# Side-chain swaps in an antibody Fv against a DNA repair methyltransferase

A glutamate on one helix of the target sits between the antibody's loops, where a lysine and a tryptophan of the starting heavy chain both meet it. The target is methylated-DNA--[protein]-cysteine S-methyltransferase from Methanosarcinaceae. All structures and changes in binding described here are predictions, not measurements.

Target: MSTVRIDLLCQDFVKYISGRKRDFSEYDLDLSHLTEFEQMVLNETREIPYGETITYSELAKRIKKPRASQAVGKVLSKNPYPIVIPCHRVVSKSGLGGFGGGFNPQKLEEKKKLIELEKNYKKDKI

Starting design: VH: QVQLVQSGAEVKKPGASVKVSCKAFGYTFTKHKIHWVRQAPGQGLEWVGWINPQFGLDRYAQKFQGRVTMTRDTSISTAYMELSRLRSDDTAVYYCARVVKRGGRRDVSWGQGTMVTVSS VL: DIQMTQSPSSVSASVGDRVTIACQASQYIYDKLNWYQQRPGKAPQLLIYAADRLRSGVPSRFSGSGSGTDFTLTINSLQPEDFATYYCQQYNSYPFTFGGGTKLEIK

Predicted structure:
């Protein structure tokens, strides 16, 4: 059974929203109820560095399932831990792709804001 | 106490392959990546890549892509790094290292190193 | 690849001295920087991660600072056991490159 420290997680969310770099990859998550393929996708998504993005096809390649980019997208659309598992860092080659299980403009703007938040991480305070 | 125990020194000829093992003790082997780092004699450290032991997924530095293969056997808690088409400039100590990321903290625990000498 | 430049390449100091070691990244790496200590004939050991956070069990005379591209490791009140080579390593972008090292010699 995975244990998540709620107090630490809340503190990290507050800092992340404020534009401070946070690495959520260290939180233990219980993914044991998911298929092996789903676990591979979500765990590899956690490896995408803060402020970077990759394509669905590149993620599929990294899990050694290079023809599975659509199935990767399906798994990410059902991501049970948004931000902690940074599915917003996975984009289509032609644009942002989906977010929150769809392509509606509101959800895509949220994804864009998260990508921009990370790319504009507060630099050295002078 | 976490311990990584590596296989013994190897002497190889150019063109051969070497496979270094790294047996893990004192933690759940599948929970943390194993990184491989090398150090040529009298030189600095160079990152080779990592393996995710849970699924056998890997990432390599581009200069080793196509020559390095990282594998593991979870039944004996052992990671492996194989380097093929050896050249004299592959002579180095090869280290395995466990990298932990928890709650915004990082830790790194190292094996003792394996000397690989490539000479004709 | 991100180049990591350490300076000086070596330094001699006496027990009790304060020593600083610089590390410069060729690209912005935020705070994603480790410092390692390597004693002769031994594997490296982590001292500092995230530029300024001490690994558990590391003496408080070690400290790190900096972010972005310029980083320092400081050893206050140098001890005989601090004779070693020190490496920085960035983990912002693959490959996770190391600096060239700084050899600390005790007078």
């Amino acid at each position: 059974m995975s244990t998540v420290r709620i107090d630490l997680l809340c503190q990290d969310f507050v800092k992340y929203i404020s534009g401070r770099k946070r690495d959520f990859s260290e939180y233990d998550l219980d993914l044991s109820h998911l298929t092996e393929f789903e676990q591979m996708v979500l765990n590899e998504t956690r490896e995408i560095p803060y402020g970077e993005t990759i394509t669905y096809s590149e993620l599929a390649k990294r899990i050694k399932k290079p023809r599975a980019s659509q199935a990767v997208g399906k798994v990410l659309s059902k991501n049970p831990y948004p931000i902690v598992i940074p599915c917003h860092r996975v984009v289509s080659k032609s644009g942002l792709g989906g977010f929150g299980g769809g392509f509606n403009p509101q959800k895509l703007e949220e994804k864009k804001k998260l990508i921009e938040l990370e790319k504009n991480y507060k630099k050295d305070k002078i | 106490q976490v311990q990584l125990v590596q296989s013994g020194a190897e002497v190889k000829k150019p063109g051969a392959s070497v496979k270094v093992s790294c047996k893990a003790f004192g933690y759940t082997f599948t929970k943390h990546k194993i990184h491989w780092v090398r150090q040529a004699p009298g030189q600095g450290l160079e990152w080779v890549g990592w393996i995710n032991p849970q699924f056998g997924l890997d990432r390599y530095a581009q200069k080793f892509q196509g020559r390095v293969t990282m594998t593991r056997d979870t039944s004996i808690s052992t990671a492996y790094m194989e380097l093929s088409r050896l050249r004299s400039d592959d002579t180095a100590v090869y280290y395995c290292a466990r990298v932990v990321k928890r709650g915004g903290r990082r830790d790194v625990s190292w094996g003792q190193g394996t000397m690989v000498t490539v000479s004709s | 690849d991100i180049q990591m430049t350490q300076s000086p390449s070596s330094v001699s100091a006496s027990v009790g001295d304060r020593v600083t070691i610089a590390c410069q990244a060729s690209q912005y790496i935020y705070d994603k920087l480790n410092w390692y200590q390597q004693r002769p004939g031994k594997a490296p050991q982590l001292l500092i991660y995230a530029a300024d956070r001490l690994r558990s069990g590391v003496p408080s005379r070690f400290s790190g600072s900096g972010s972005g591209t310029d980083f320092t490791l400081t050893i206050n009140s140098l001890q005989p056991e601090d004779f070693a080579t020190y490496y920085c390593q960035q983990y912002n972008s693959y490959p996770f490159t190391f600096g060239g090292g700084t050899k600390l010699e005790i007078k």

Numbering is sequential along each chain and follows no antibody scheme. Binder residues are marked heavy or light, and all others belong to the target.

## Trial 1: heavy leucine 57 to glutamine

Heavy Leu57, in CDR-H2, rests against target Ile63 and Lys64. With glutamine in its place, predicted affinity decreases sharply. The variant cannot be placed reliably on the target, so its contacts are unknown, but a polar amide probably suits this nonpolar surface poorly.

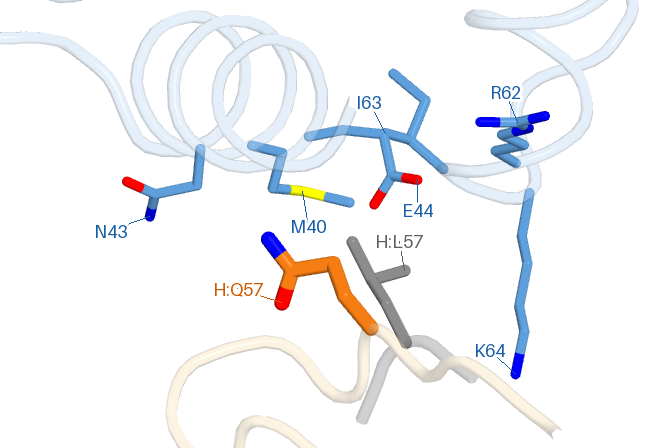
Heavy leucine 57 to glutamine, with the old side chain gray, the new one orange, and target residues including Met40, Ile63 and Lys64 blue. The close-ups each come from a single predicted structure, whose polar contacts are dashed; the discussion ignores those that don't recur across predictions.

## Trial 2: light arginine 53 to asparagine

Light Arg53, in CDR-L2, has no lasting contact with the target. Asparagine leaves predicted binding essentially unchanged and is not kept. It finds no partner either, and although light Tyr30 loses its packing against Lys21, position 53 appears to lie outside the interface.

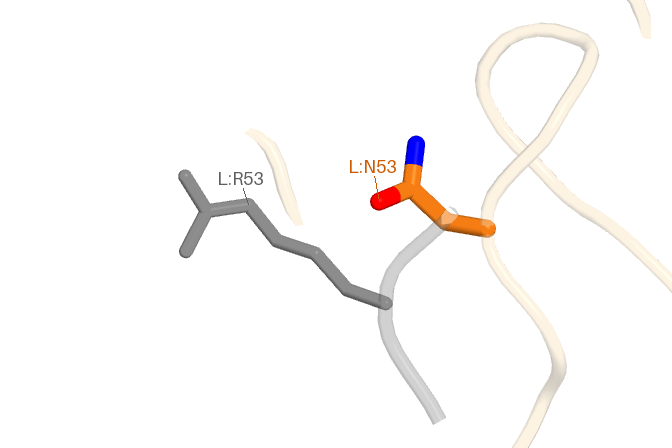
Light arginine 53 to asparagine, with no target residue near enough to draw.

## Trial 3: heavy glycine 103 to proline

Heavy Gly103, in CDR-H3, only grazes Glu26. The calculation favors proline, and this variant becomes the best design so far. The ring lies against Glu26 and Tyr27, while heavy Lys101 gains a salt bridge to Asp23. The added packing is a likely reason, and proline may also steady the loop.

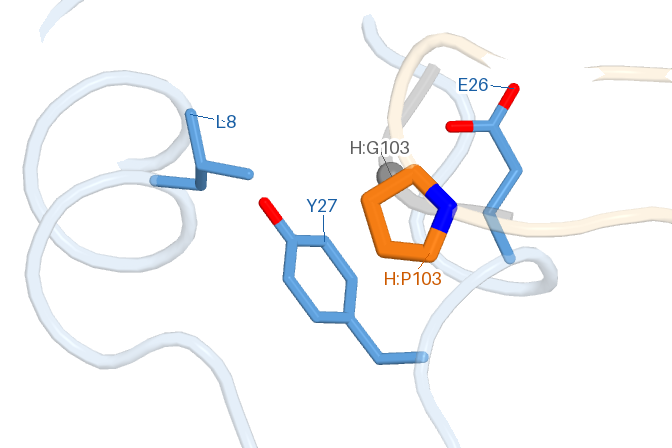
Heavy glycine 103 to proline, beside target Leu8, Glu26 and Tyr27.

## Trial 4: light tyrosine 30 to valine and light tyrosine 94 to arginine

Light Tyr30, in CDR-L1, contacts Lys21 and Tyr121, and light Tyr94, in CDR-L3, hydrogen-bonds to Glu47. Together the swaps are predicted to boost binding, and both are carried forward.

Light Arg94 forms a salt bridge with Glu47, despite lying near the like-charged Arg62. Light Val30 retains only the Lys21 contact, but light Tyr28 now packs against Tyr121 and Lys123 and hydrogen-bonds to the Asp124 backbone. Light Asn92 loses a hydrogen bond to Lys21. The gain could come from the new charge pair, the rearranged CDR-L1 contacts or both.

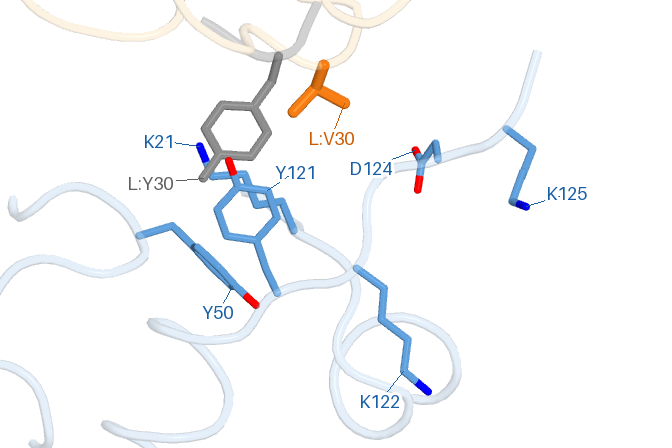
Light tyrosine 30 to valine, with target residues including Lys21, Tyr121 and Asp124.

## Trial 5: heavy proline 103 to glycine

Heavy Pro103, which lies against Glu26 and Tyr27, returns to glycine. Predicted affinity decreases, so proline stays. Glycine merely brushes Thr3, Arg5, Glu26 and Asp28, and heavy Lys101 loses its hydrogen bond to Ser25. This supports the inference that a side chain is useful here.

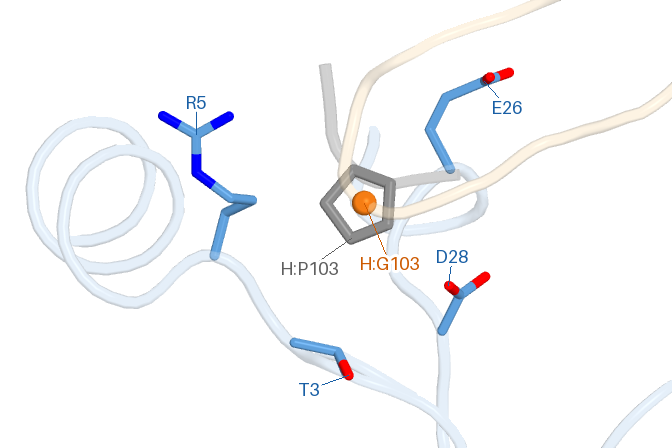
Heavy proline 103 to glycine near target Thr3, Arg5, Glu26 and Asp28, with the old binder laid onto the new pose.

## Trial 6: heavy glycine 56 to arginine and heavy proline 103 to glutamate

The backbone of heavy Gly56, in CDR-H2, hydrogen-bonds to Lys64, and heavy Pro103 contacts Glu26 and Tyr27. This pair of swaps is strongly disfavored by the calculation and is dropped.

The binder shifts on the target, leaving heavy Arg56 in only faint contact with Lys64. Heavy Glu103 packs and pairs with Arg5 but also approaches Asp28. Repulsion from that aspartate and loss of the backbone hydrogen bond are both plausible costs.

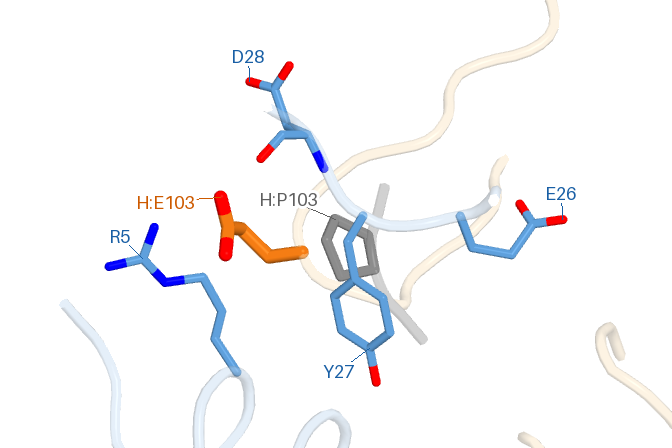
Heavy proline 103 to glutamate near target Arg5, Glu26, Tyr27 and Asp28, with the old binder laid onto the new pose.

## Trial 7: heavy lysine 33 to tyrosine

Heavy Lys33, in CDR-H1, makes a salt bridge with Glu47. By the model, the tyrosine variant is more likely to bind, and it becomes the best design so far. Tyrosine both hydrogen-bonds to Glu47 and packs against it, and heavy Leu57 gains contact with Glu44. With light Arg94 already supplying a countercharge, a ring that covers Glu47 may be worth more than a second positive charge on a lysine.

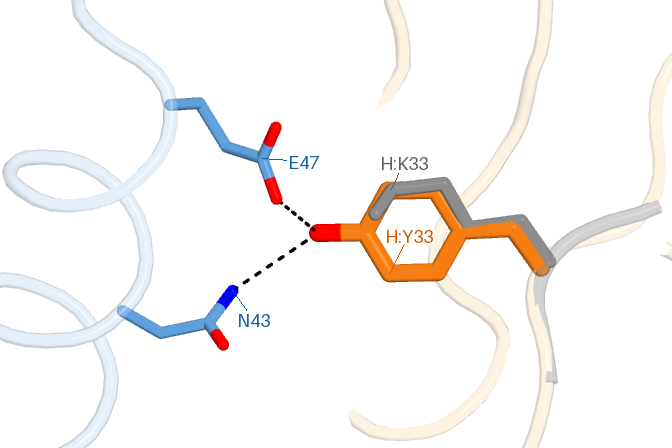
Heavy lysine 33 to tyrosine, beside target Asn43 and Glu47.

## Trial 8: heavy proline 103 to tyrosine, light tyrosine 28 to arginine and light asparagine 92 to glutamate

Heavy Pro103 sits against Glu26 and Tyr27. Light Tyr28 contacts Lys21, Tyr121, Lys123 and the Asp124 backbone, while light Asn92, in CDR-L3, scarcely reaches Lys21. The combination is predicted to diminish binding and is not adopted.

Heavy Tyr103 packs against Leu8 and Tyr27 and hydrogen-bonds to Asp12 and, backbone to backbone, to Glu26. Light Glu92 forms a salt bridge with Lys21. However, light Arg28 holds no stable contact, and light Val30 comes away from Lys21. The losses in CDR-L1 probably outweigh the new interactions.

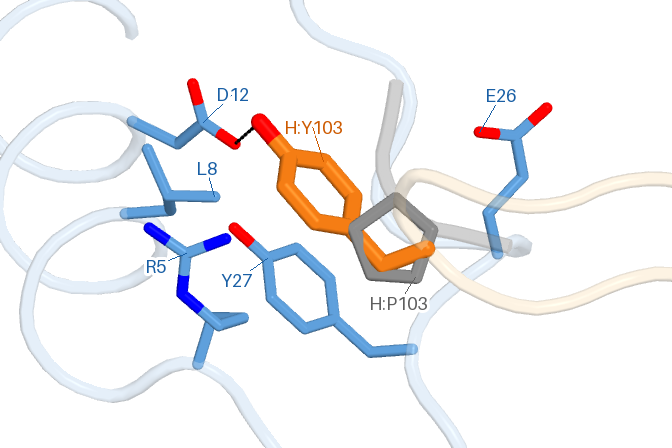
Heavy proline 103 to tyrosine, with target Arg5, Leu8, Asp12, Glu26 and Tyr27.

## Trial 9: heavy lysine 101 to arginine, heavy proline 103 to arginine and light asparagine 92 to glutamate

Heavy Lys101, in CDR-H3, hydrogen-bonds to Ser25 and lies along Ser25 and Glu26. Heavy Pro103 contacts Glu26 and Tyr27, and light Asn92 grazes Lys21. Predicted affinity increases, and all three swaps enter the best design so far.

Heavy Arg101 still meets Ser25 and Glu26 and adds a salt bridge to Glu47. Heavy Arg103 packs along Leu8, Glu26 and Tyr27, pairs with Asp12 and makes a backbone hydrogen bond to Glu26. Light Glu92 pairs with Lys21, light Lys32 moves from Glu26 to Asp23, and heavy Arg106 takes up Glu26. Long cationic side chains seem to suit this acidic stretch, though the share of each swap is unresolved.

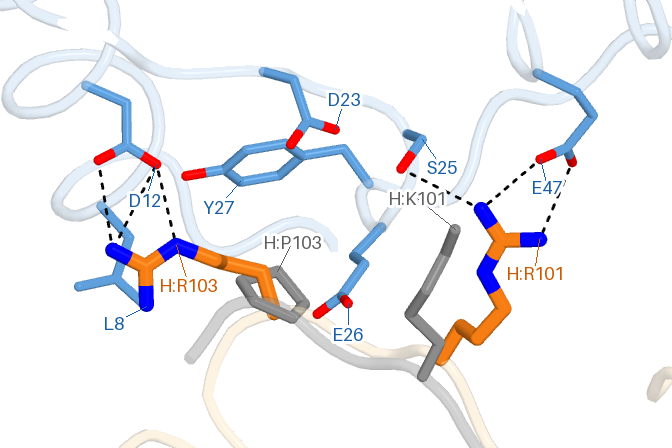
Heavy proline 103 to arginine and heavy lysine 101 to arginine, with target residues including Asp12, Ser25, Glu26 and Glu47.

## Trial 10: heavy arginine 102 to valine, heavy arginine 103 to methionine and light valine 30 to glutamine

Heavy Arg102 and heavy Arg103 form salt bridges with Asp28 and Asp12, respectively, and light Val30 touches Lys21. The calculation strongly disfavors these swaps, and none is kept.

Heavy Val102 hardly reaches Glu26 or Asp28. Heavy Met103 keeps the backbone hydrogen bond and packs against Val4, Arg5 and Tyr27, while light Gln30 still meets Lys21. Heavy Arg101 loses its packing against Glu26, and light Lys32 its bridge to Asp23. Removing two positive charges from an acidic surface is the likeliest cause.

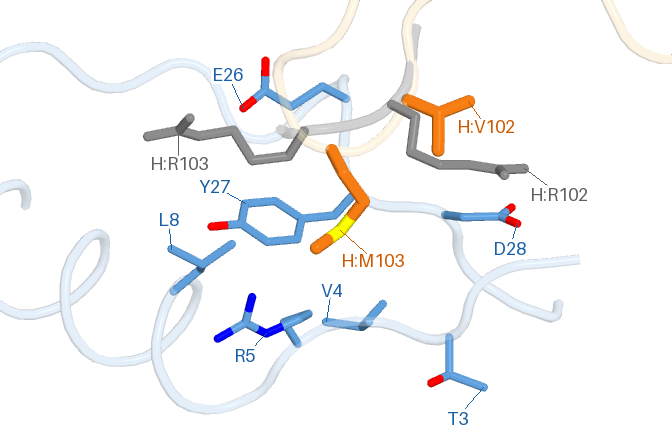
Heavy arginine 103 to methionine and heavy arginine 102 to valine, with target residues including Val4, Arg5, Tyr27 and Asp28.

## Trial 11: heavy arginine 103 to glycine

Heavy Arg103 spans Leu8, Glu26 and Tyr27 and pairs with Asp12. With glycine there, the design is less likely to bind, by the model, so arginine remains. The glycine backbone hydrogen-bonds to Arg5 and Asp28, and light Glu92 gains packing against Lys21. These apparently cannot make up for the missing side chain and two broken links, light Lys32 to Asp23 and heavy Gln54 to Gln39.

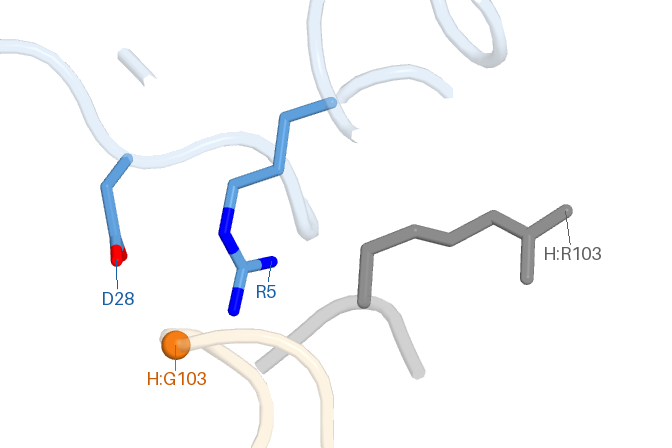
Heavy arginine 103 to glycine near target Arg5 and Asp28, with the old binder laid onto the new pose.

## Trial 12: heavy phenylalanine 55 to tyrosine, heavy leucine 57 to glutamate and heavy arginine 101 to histidine

Heavy Phe55, in CDR-H2, lies on Glu36, Gln39, Met40 and Asn43. Heavy Leu57 contacts Met40, Glu44, Ile63 and Lys64, and heavy Arg101 engages Ser25, Glu26 and Glu47. Predicted affinity decreases greatly, and the swaps are discarded.

No dependable pose emerges, so new contacts cannot explain the result. In light of trial 1, the glutamate is suspect, since it would put a charge on a partly nonpolar patch beside Glu44. The other swaps may also contribute.

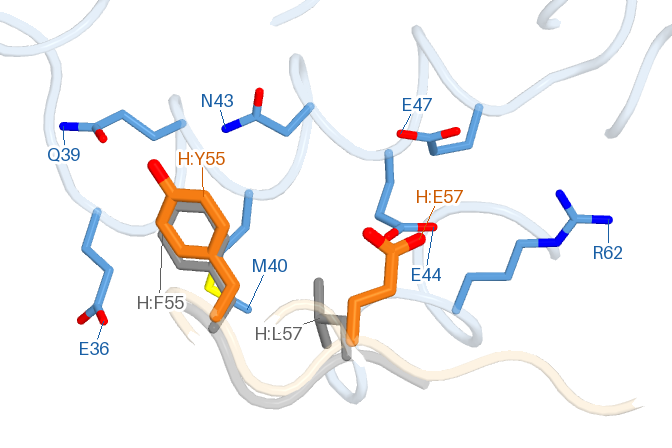
Heavy leucine 57 to glutamate and heavy phenylalanine 55 to tyrosine, laid onto the earlier design's pose, with target residues including Gln39, Met40 and Glu44.

## Trial 13: heavy tyrosine 33 to asparagine and heavy arginine 101 to proline

Heavy Tyr33 and heavy Arg101 both hold Glu47, and the arginine also contacts Ser25 and Glu26. Replacing them is predicted to diminish binding, so both stay. Heavy Asn33 has no persistent partner, and heavy Pro101 meets only Glu26. Heavy Phe55 and heavy Leu57 also lose Asn43 and Glu44, respectively. The thinner network around Glu47 may account for the decline.

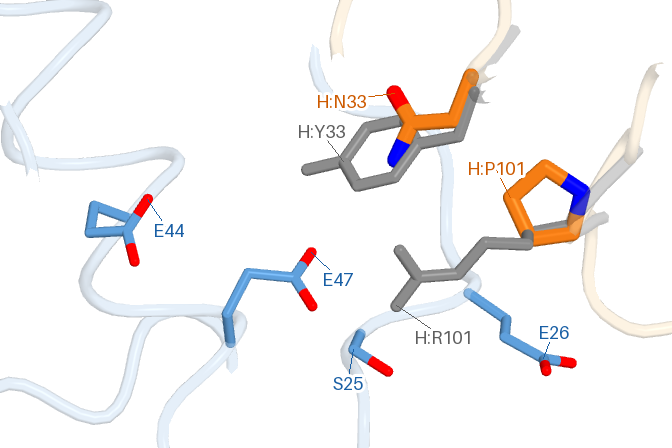
Heavy arginine 101 to proline and heavy tyrosine 33 to asparagine, with target Ser25, Glu26, Glu44 and Glu47.

## Trial 14: heavy aspartate 58 to glutamine

Heavy Asp58, in CDR-H2, forms a salt bridge with Lys64. The calculation shows no clear preference, and aspartate is retained. Glutamine hydrogen-bonds to the same lysine, which suggests that a neutral polar partner suffices.

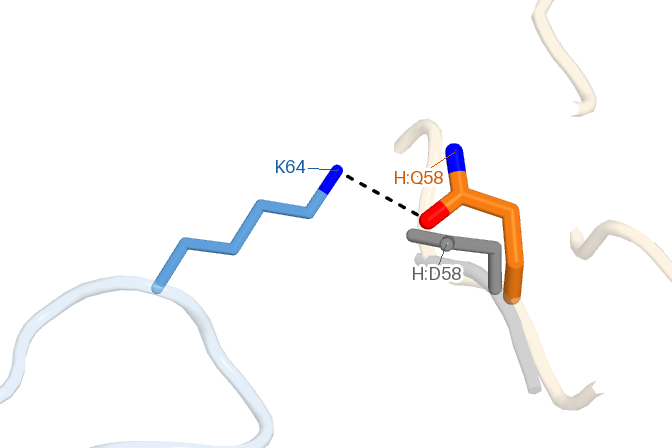
Heavy aspartate 58 to glutamine, beside target Lys64.

## Trial 15: heavy tryptophan 50 to phenylalanine, heavy arginine 103 to asparagine and heavy glycine 104 to valine

Heavy Trp50, in CDR-H2, rests against Glu47. Heavy Arg103 engages Leu8, Asp12, Glu26 and Tyr27, and its neighbor heavy Gly104 skims Leu8. The variant is disfavored by the calculation and set aside.

Heavy Phe50 only just reaches Glu47, heavy Asn103 packs against Arg5 and Tyr27 without bridging to Asp12, and heavy Val104 brushes Arg5 and Leu8. Heavy Leu57 loses Glu44, and light Lys32 loses Asp23. The smaller side chains at heavy 50 and 103 probably fall short of their acidic partners.

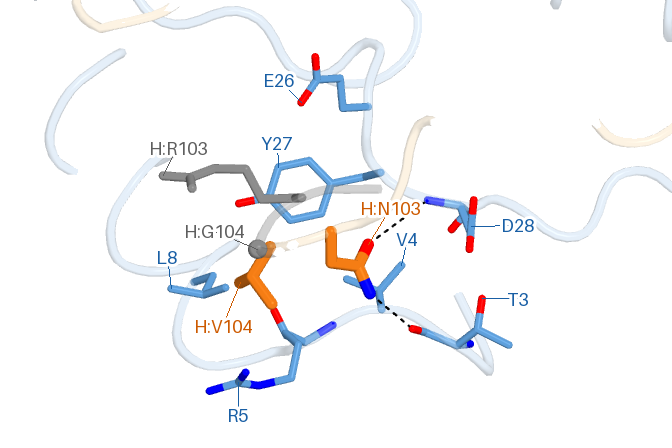
Heavy arginine 103 to asparagine and heavy glycine 104 to valine, with target residues including Arg5, Leu8 and Tyr27.

## The resulting design

The best design overall comes from trial 9. It carries heavy Tyr33, Arg101 and Arg103 together with light Val30, Glu92 and Arg94. Its predicted binding is far better than that of the start, and its interface is modelled with confidence.

Final design: VH: QVQLVQSGAEVKKPGASVKVSCKAFGYTFTKHYIHWVRQAPGQGLEWVGWINPQFGLDRYAQKFQGRVTMTRDTSISTAYMELSRLRSDDTAVYYCARVVRRRGRRDVSWGQGTMVTVSS VL: DIQMTQSPSSVSASVGDRVTIACQASQYIVDKLNWYQQRPGKAPQLLIYAADRLRSGVPSRFSGSGSGTDFTLTINSLQPEDFATYYCQQYESRPFTFGGGTKLEIK

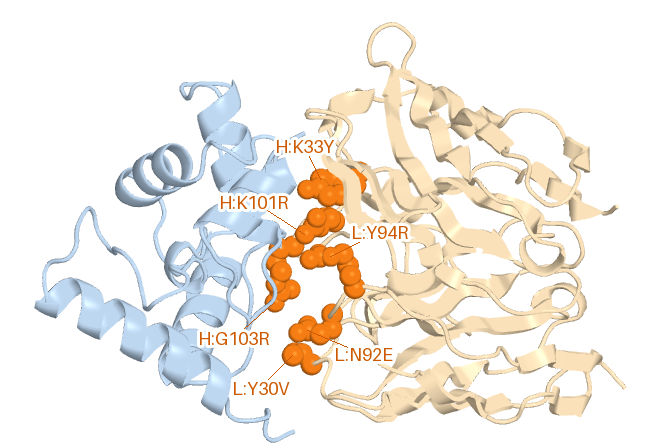
The whole final complex, with the target pale blue, the binder pale orange and side chains that differ from the start as orange spheres.

## What the target wants from a binder

The predictions favor an arginine-rich CDR-H3 facing the target's acids, with heavy 101 toward Glu47, 102 toward Asp28, 103 toward Asp12 and 106 toward Glu26. At heavy 103, single swaps place both proline and arginine above glycine. Around Glu47, the favored arrangement combines aromatic rings at heavy 33 and 50 with arginines at heavy 101 and light 94, although only the tyrosine's benefit is isolated.

In CDR-H2, the favored design keeps nonpolar heavy Phe55 and Leu57 over the Met40 and Ile63 patch. On the light chain, it keeps Tyr28 against Tyr121 and Lys123 and offers Glu92 to Lys21. Light 53 and heavy 58 each tolerate a neutral amide.

The clearest thing to avoid is a polar residue at heavy 57. Combinations that strip arginines from CDR-H3, shrink the partners of Glu47, replace light Tyr28, or join a bulky heavy 56 to an acidic heavy 103 are also predicted to weaken binding.